# Editing a nanobody against a Priestia disulfide oxidoreductase

Target, disulfide oxidoreductase from Priestia: MSQKAVVNICVYGAEVICASCVNAPSSKDTFEWLKAALSRKYGQHCFDFIYVDINEQQSDREQTDMCKRILEEEFFYPLVTINGEIAGEGHIQLSHLHQKLQQLV

Starting nanobody, numbered sequentially along the chain: QWQLVESGGGLVQAGGSLRLSCTASGFTNRIYDMGWYRQTAGNEREWVAFIFADGDTAYADSVKGRFTISRDNAKNTVYLQMNSLKPEDTAVYYCATLDYSNGILSMYWGQGTPVTVSS

Modelled complex:
Amino acid sequence: MSQKAVVNICVYGAEVICASCVNAPSSKDTFEWLKAALSRKYGQHCFDFIYVDINEQQSDREQTDMCKRILEEEFFYPLVTINGEIAGEGHIQLSHLHQKLQQLV
Amino acid sequence: QWQLVESGGGLVQAGGSLRLSCTASGFTNRIYDMGWYRQTAGNEREWVAFIFADGDTAYADSVKGRFTISRDNAKNTVYLQMNSLKPEDTAVYYCATLDYSNGILSMYWGQGTPVTVSS
Repeated sequence: MSQKAVVNICVYGAEVICASCVNAPSSKDTFEWLKAALSRKYGQHCFDFIYVDINEQQSDREQTDMCKRILEEEFFYPLVTINGEIAGEGHIQLSHLHQKLQQLV
Repeated sequence: QWQLVESGGGLVQAGGSLRLSCTASGFTNRIYDMGWYRQTAGNEREWVAFIFADGDTAYADSVKGRFTISRDNAKNTVYLQMNSLKPEDTAVYYCATLDYSNGILSMYWGQGTPVTVSS
């Protein structure tokens, strides 16, 4: 059975400066790892991956609103959305993303 | 605790090749996902390649077809074979482990090995 709609995956993040957190991945490290891991499991053609730096100006209203909410500390970054729906924040668990993705791919 | 040591960096002319090594010590007997990254002065660290625990690989678009990541599990060593080098490949190259065993990604970094590609 084939479900062919492209799934939008957006990772909102910022550069992490943490002198005591030597083992923590940056938001960008999380994005690159998720992109590689998900593309490997499902196929790259299933997804449109976008990284959004929350400290940069966005032309998209939805992205602008989300960046404001993260900067106002409503959510932790990195924040992952799947088709605009929040799927994880802070410490991203791949198993939770797979559960969400099973309905879409 | 993880200790990662990169080696193999140096000066090479454009079009040349280098093979980087990253040897891990002080770790469990588990095989982890491993990656290579690079960083130029004043810029963010850039992902280069991953090798997954089961041997699958992934590459950044800028290095596809030129770089090959591989591993020798008996030696706890990951390699990055860099061919057709360009001046744009000049950077300090870092290896990292990607530890996902508790369901949350953690990364452990090496000290880096500098690579200079002259034109």

Every structure and binding outcome here is a computed prediction, not a measurement.

## Variant 1: F52L

Would F52L leave the binder's predicted binding any different from the starting design's?

Result: Yes, it is predicted to bind far more weakly. In the binder's CDR2, Phe52 lies against target helix residues Ala36, Ala37 and Arg40. With leucine, no reliable complex emerges, perhaps because the smaller side chain covers this patch too poorly in this sequence context. The starting design remains the current lead.

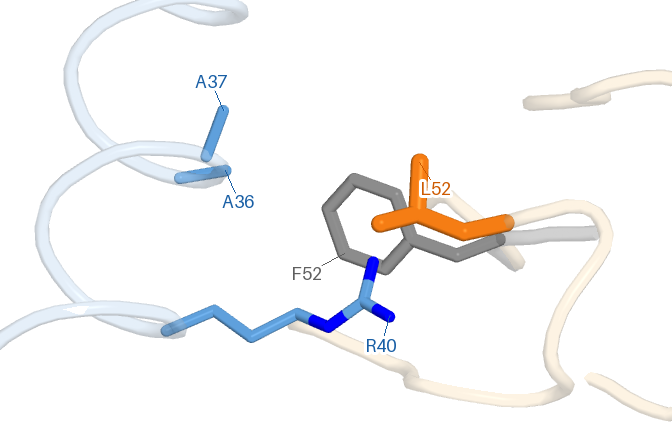
F52L overlaid on the earlier pose, with the old side chain gray, the new one orange, and target Ala36, Ala37 and Arg40 blue. The close-ups each come from a single predicted structure, whose polar contacts are dashed; a bond that most other predictions lack is treated as absent in the text.

## Variant 2: G103D+M107V

Would the G103D+M107V variant be expected to bind less well than the current lead?

Result: No, it is expected to bind better. In CDR3, Gly103 only grazes the target, whereas Asp103 rests against target Gln93, Leu94 and Ser95, hydrogen bonding to the Leu94 and Ser95 backbone and the serine side chain. Binder Val107 keeps methionine's backbone hydrogen bond with target Asn23 and its contact with Pro25, but loses Asp29. The new polar network plausibly explains the gain, though neither edit is isolated. Both carry forward.

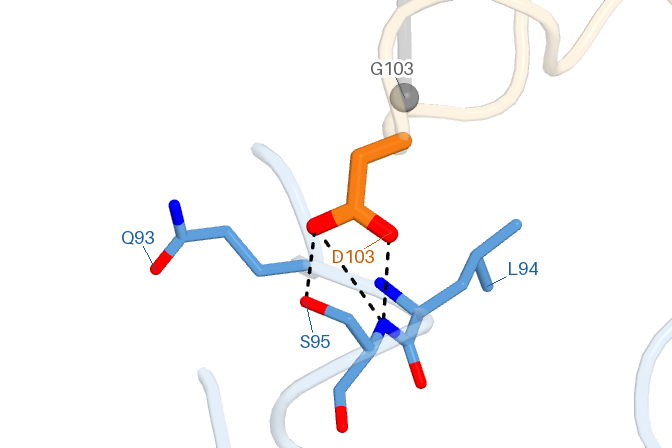
G103D beside target Gln93, Leu94 and Ser95.

## Variant 3: D33I+F50H+D103Q

Does D33I+F50H+D103Q render the binder less effective in the prediction?

Result: Yes, it is predicted to be far less effective. In the current lead, CDR1 Asp33 hydrogen bonds to target Trp33, and CDR2 Phe50 covers target Glu32, Trp33 and Ala36. Isoleucine's side chain cannot hydrogen bond, histidine is smaller and more polar than phenylalanine, and glutamine may overreach the bonds made by binder Asp103. Any of these could matter, and the variant has no dependable pose to inspect.

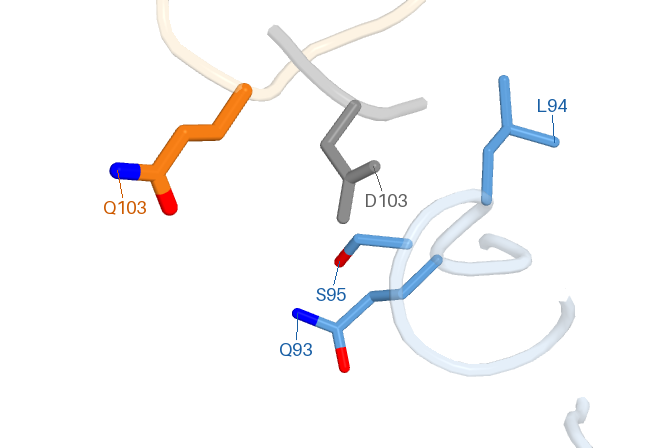
D103Q overlaid on the earlier pose, near target Gln93, Leu94 and Ser95.

## Variant 4: D33P+F52V+L98V

How would predicted binding shift if the binder took on D33P+F52V+L98V?

Result: It would be expected to weaken greatly, and the binder's placement becomes uncertain. Binder Asp33 and CDR3 Leu98 both meet target Trp33, while binder Phe52 sits farther along the same target helix. Proline removes a hydrogen-bonding group and both valines shorten hydrophobic side chains, so together they probably leave that helix poorly covered.

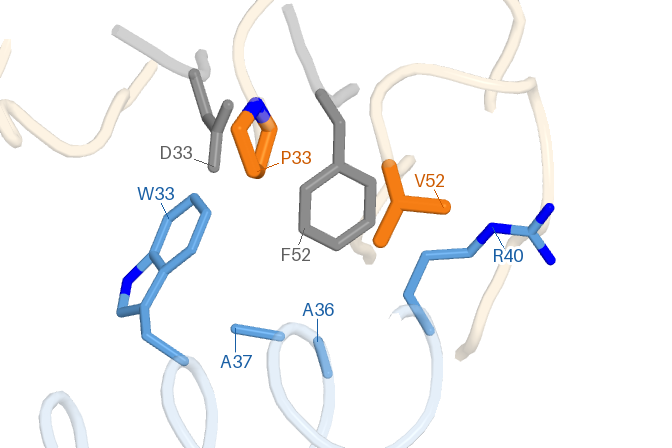
F52V and D33P with target Trp33, Ala36, Ala37 and Arg40.

## Variant 5: L98F+Y100D

Is predicted binding enhanced by L98F+Y100D?

Result: No, predicted binding is diminished. Binder Phe98 touches target Trp33, as leucine does. Nearby in CDR3, Tyr100 spans target Trp33 and Leu94, but Asp100 reaches only Leu94. Losing that contact and placing a charge beside hydrophobic groups may be the cost, although the pair does not separate the two edits.

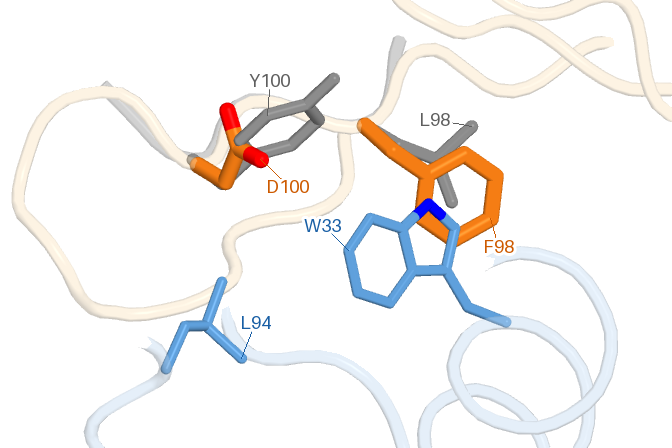
Y100D and L98F with target Trp33 and Leu94.

## Variant 6: F52D+V107M+Y108S

Would F52D+V107M+Y108S leave modeled binding any different from the current lead's?

Result: Yes, modeled binding is much weaker, with no trustworthy bound arrangement. Aspartate replaces the binder's Phe52 ring beside target Ala36, Ala37 and Arg40, and a charge probably suits the alanines poorly. Serine removes the CDR3 Tyr108 ring that leans on target Asn23. Binder Met107 restores the starting residue, making it a less obvious suspect.

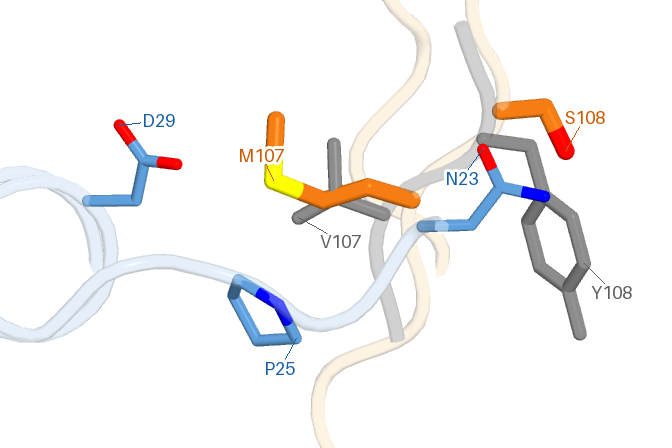
V107M and Y108S with target Asn23, Pro25 and Asp29.

## Variant 7: Y100T

Would the Y100T variant be predicted to bind less well than the current lead?

Result: No, it is predicted to bind better. Binder Thr100 still touches target Trp33 and Leu94, so a large ring is unnecessary here. Binder Asp103 even loses a hydrogen bond to the target's Leu94 backbone, and the contacts do not explain the gain. A compact, uncharged side chain may simply fit more easily. Y100T carries forward.

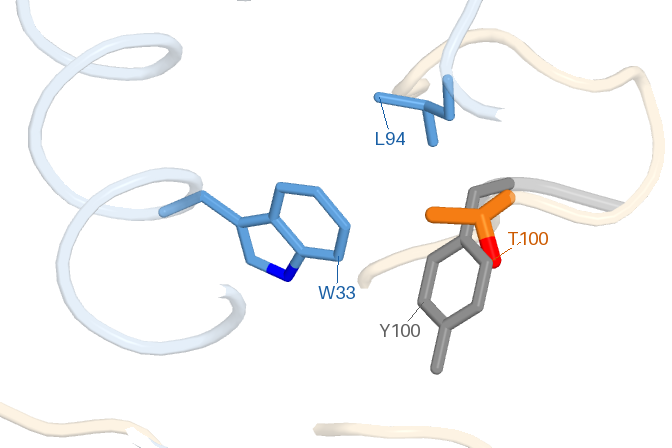
Y100T beside target Trp33 and Leu94.

## Variant 8: F52L+N102S+S106L

Does F52L+N102S+S106L make the modeled binder less effective?

Result: Yes, it is modeled as far less effective, and it cannot be placed with confidence. In the current lead's CDR3, Asn102 has no consistent target contact and Ser106 only brushes target Asn23. Losing the binder's Phe52 ring from target Ala36, Ala37 and Arg40 echoes variant 1, though the CDR3 edits could also disturb their loop.

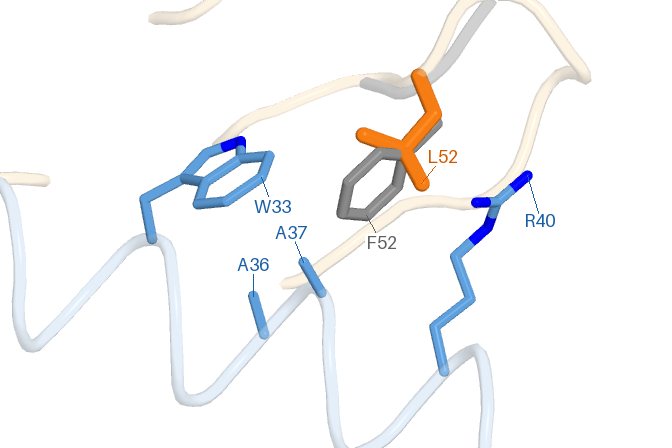
F52L overlaid on the earlier pose, near target Trp33, Ala36, Ala37 and Arg40.

## Variant 9: F52L+D56G+L98F

How would computed binding shift with F52L+D56G+L98F?

Result: It would be expected to strengthen. Binder Leu52 keeps target Arg40 but gives up Ala36 and Ala37. CDR2 Gly56 loses aspartate's salt bridge to that arginine, and binder Phe98 stays against target Trp33. Elsewhere, binder Asp33 gains a hydrogen bond to Trp33 and binder Asp54 settles against Arg40, while binder Asp103 leaves target Gln93.

Since F52L alone fares badly in the starting design, its effect appears to depend on context. A flexible glycine and a larger ring at binder position 98 may let the nanobody seat differently on the helix. No single edit can take the credit, and all three carry forward.

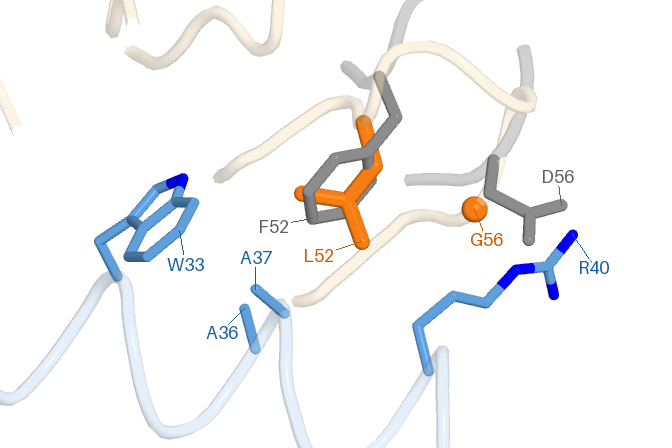
F52L and D56G with target Trp33, Ala36, Ala37 and Arg40.

## Variant 10: N29F+M34R+T100Y

Is modeled binding enhanced by N29F+M34R+T100Y?

Result: No, modeled binding is diminished. CDR1 positions 29 and 34 make no lasting target contact before or after. Binder Tyr100 meets target Trp33 and Leu94 as threonine does, and binder Asp103 regains its contact with target Gln93 and a hydrogen bond to the Leu94 backbone. These additions do not explain a decline, but the outcome agrees with variant 7's preference for threonine.

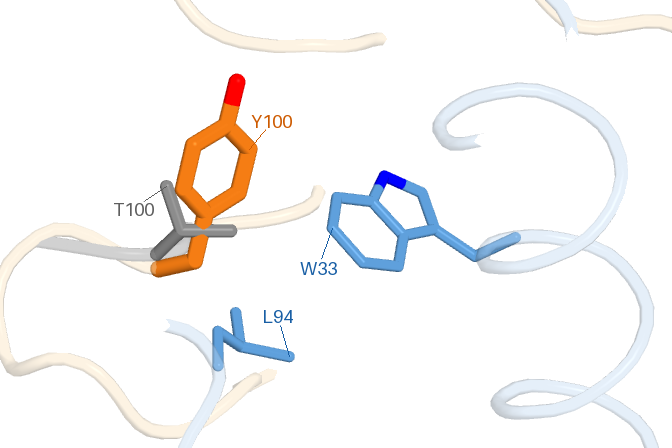
T100Y beside target Trp33 and Leu94.

## Variant 11: F50V

Would F50V leave predicted binding any different from the current lead's?

Result: Yes, predicted binding is far weaker. The binder's Phe50 ring spreads across target Glu32, Trp33 and Ala36, whereas valine scarcely reaches Ala36. New contacts, from framework Tyr37 to target Asp29 and from binder Asp103 to target Gln93, do not compensate. This single edit suggests that the position needs a side chain with breadth and reach as well as hydrophobicity.

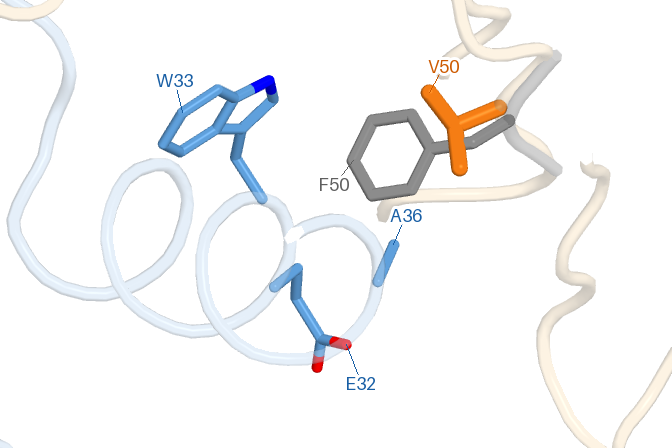
F50V beside target Glu32, Trp33 and Ala36.

## Variant 12: M34R

Would the M34R variant be expected to bind less well than the current lead?

Result: No, it is expected to bind about as well. Neither methionine nor arginine at this CDR1 position steadily engages the target. Framework Glu44 loses contact with target Glu15, a like-charged neighbor, at no evident cost. M34R is not kept, and it looks an unlikely cause of variant 10's decline.

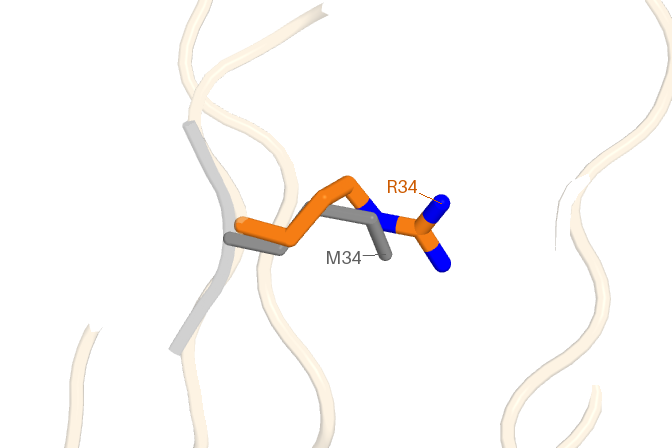
M34R, with no target residue close enough to be drawn.

## Variant 13: G56E+L105M+Y108N

Does G56E+L105M+Y108N render the binder less effective in the prediction?

Result: Yes, it is predicted to be much less effective, and no convincing complex forms. In the current lead, Gly56 skims target Arg40, CDR3 Leu105 lies against target Pro25 and Trp33, and binder Tyr108 meets target Asn23. The edits add a charge, exchange a branched side chain for a flexible one and remove a ring. Their shares of the loss cannot be separated here.

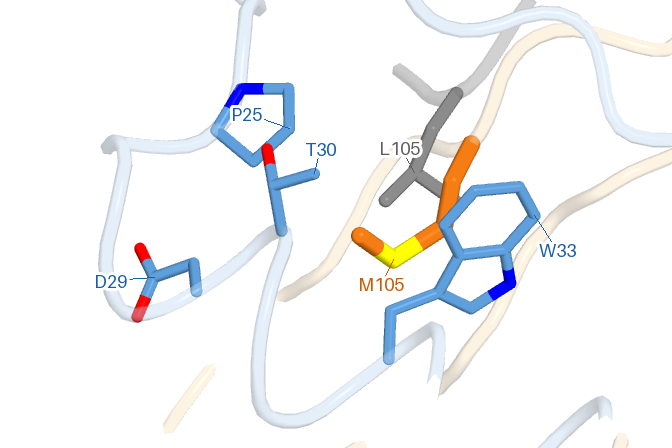
L105M with target Pro25, Asp29, Thr30 and Trp33.

## Variant 14: G56E

How would predicted binding shift if the binder took on G56E alone?

Result: It would be expected to weaken sharply. Binder Glu56 rests on target Arg40 and forms a salt bridge with it, where glycine hardly makes contact, so the contacts do not account for the loss. CDR2 may benefit from glycine's backbone freedom, or another negative charge may sit poorly near binder Asp54.

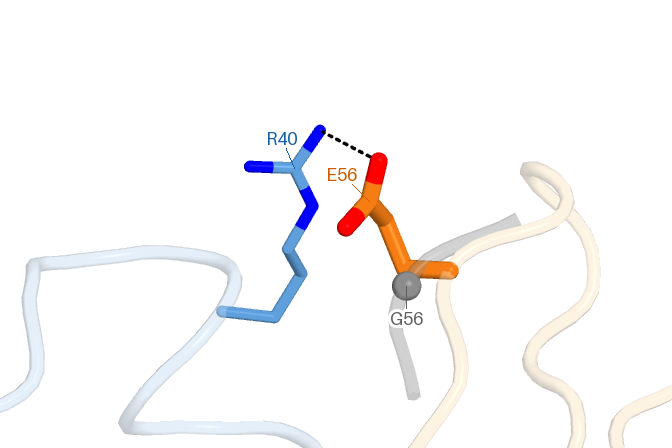
G56E beside target Arg40.

## Variant 15: L105Y+S106T

Is computed binding enhanced by L105Y+S106T?

Result: No, computed binding is greatly diminished, and the pose is unresolved. Binder Leu105 fits against target Pro25 and Trp33, while binder Ser106 only skirts target Asn23 and Pro25. Tyrosine may be too bulky for leucine's place, although threonine's branching could also strain the loop.

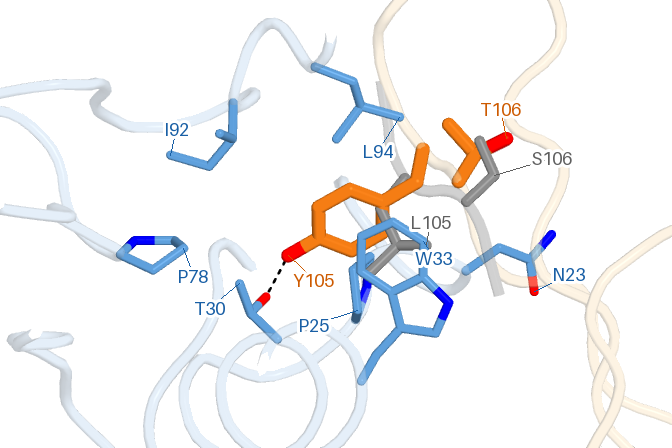
L105Y and S106T with target Asn23, Pro25, Thr30, Trp33, Pro78, Ile92 and Leu94.

## Variant 16: D103P

Would D103P leave modeled binding any different from the current lead's?

Result: Yes, modeled binding is far weaker, with no reliable placement. Binder Asp103 pairs backbone to backbone with target Leu94 and hydrogen bonds to the backbone and side chain of Ser95. Proline has neither a backbone NH nor a carboxylate, and it restricts loop shape, so it probably dismantles this network.

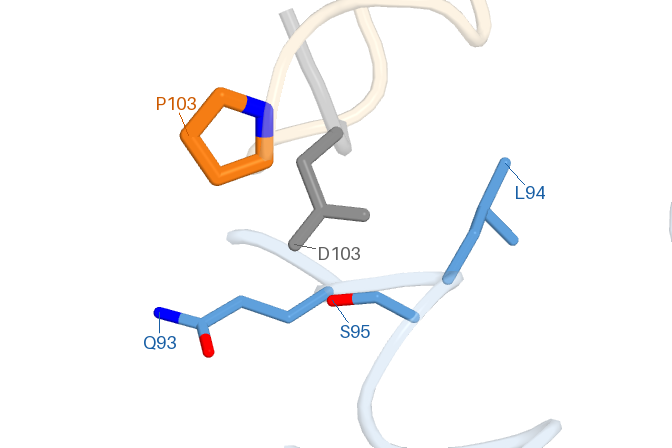
D103P beside target Gln93, Leu94 and Ser95.

## Variant 17: D54T+F98V+Y108S

Would the D54T+F98V+Y108S variant be predicted to bind less well than the current lead?

Result: Yes, it is predicted to bind far less well. Threonine cannot reproduce the salt bridge from CDR2 Asp54 to target Arg40, and the other edits remove the binder rings that meet target Trp33 and Asn23. Each loss could contribute, but the modeled complex is too uncertain to show what remains.

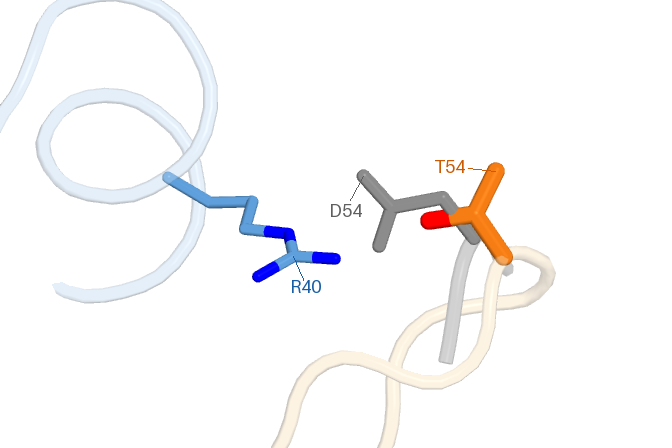
D54T overlaid on the earlier pose, near target Arg40.

## Variant 18: L105W

Does L105W make the modeled binder less effective?

Result: Yes, it is modeled as far less effective, without a credible bound pose. Tryptophan is hydrophobic but much larger than binder Leu105, which nestles against target Pro25 and Trp33. Together with the methionine and tyrosine variants, which carry other edits too, this suggests that the site favors leucine's size and branched shape.

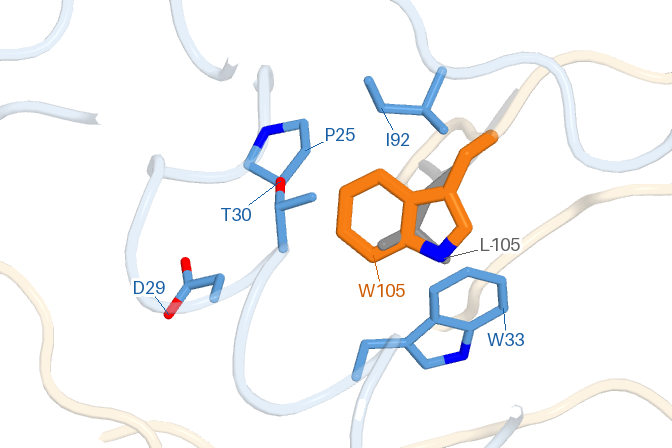
L105W with target Pro25, Asp29, Thr30, Trp33 and Ile92.

## Final design: F52L+D56G+L98F+Y100T+G103D+M107V

The best design overall is variant 9, which includes the edits from variants 2 and 7. It is predicted to bind far better than the starting nanobody, and its interface is modeled with confidence.

Final sequence: QWQLVESGGGLVQAGGSLRLSCTASGFTNRIYDMGWYRQTAGNEREWVAFILADGGTAYADSVKGRFTISRDNAKNTVYLQMNSLKPEDTAVYYCATFDTSNDILSVYWGQGTPVTVSS

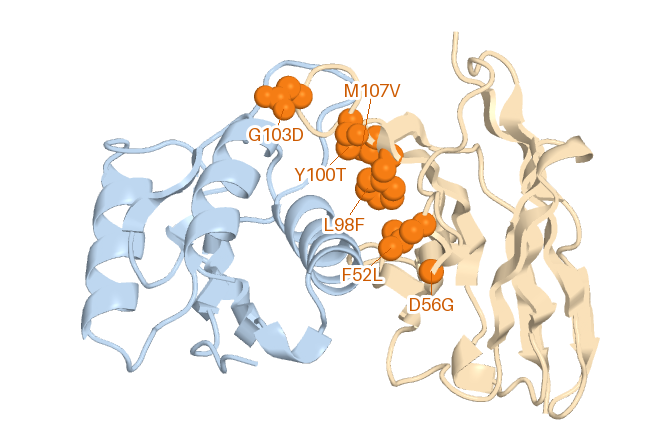
The whole final complex, with the target pale blue, the binder pale orange and side chains that differ from the start as orange spheres.

## What this target wants from a binder

The predictions favor surrounding target Trp33 with well-fitted side chains: a broad ring at binder position 50, leucine at 105 and compact threonine at 100, accompanied by Phe98 and a hydrogen bond from Asp33.

Around that center, they favor polar anchors. Binder Asp103 bonds to target Leu94 and Ser95, and binder Asp54 pairs with target Arg40. The backbone of binder Val107 bonds to target Asn23, with binder Tyr108 alongside. Leucine at binder position 52 is favored only in the company of Gly56 and Phe98, so these are best treated as a set.

In the binder, the predictions argue against shrinking Phe50, enlarging Leu105, placing proline at 103 or putting glutamate at 56, even though that glutamate adds a salt bridge.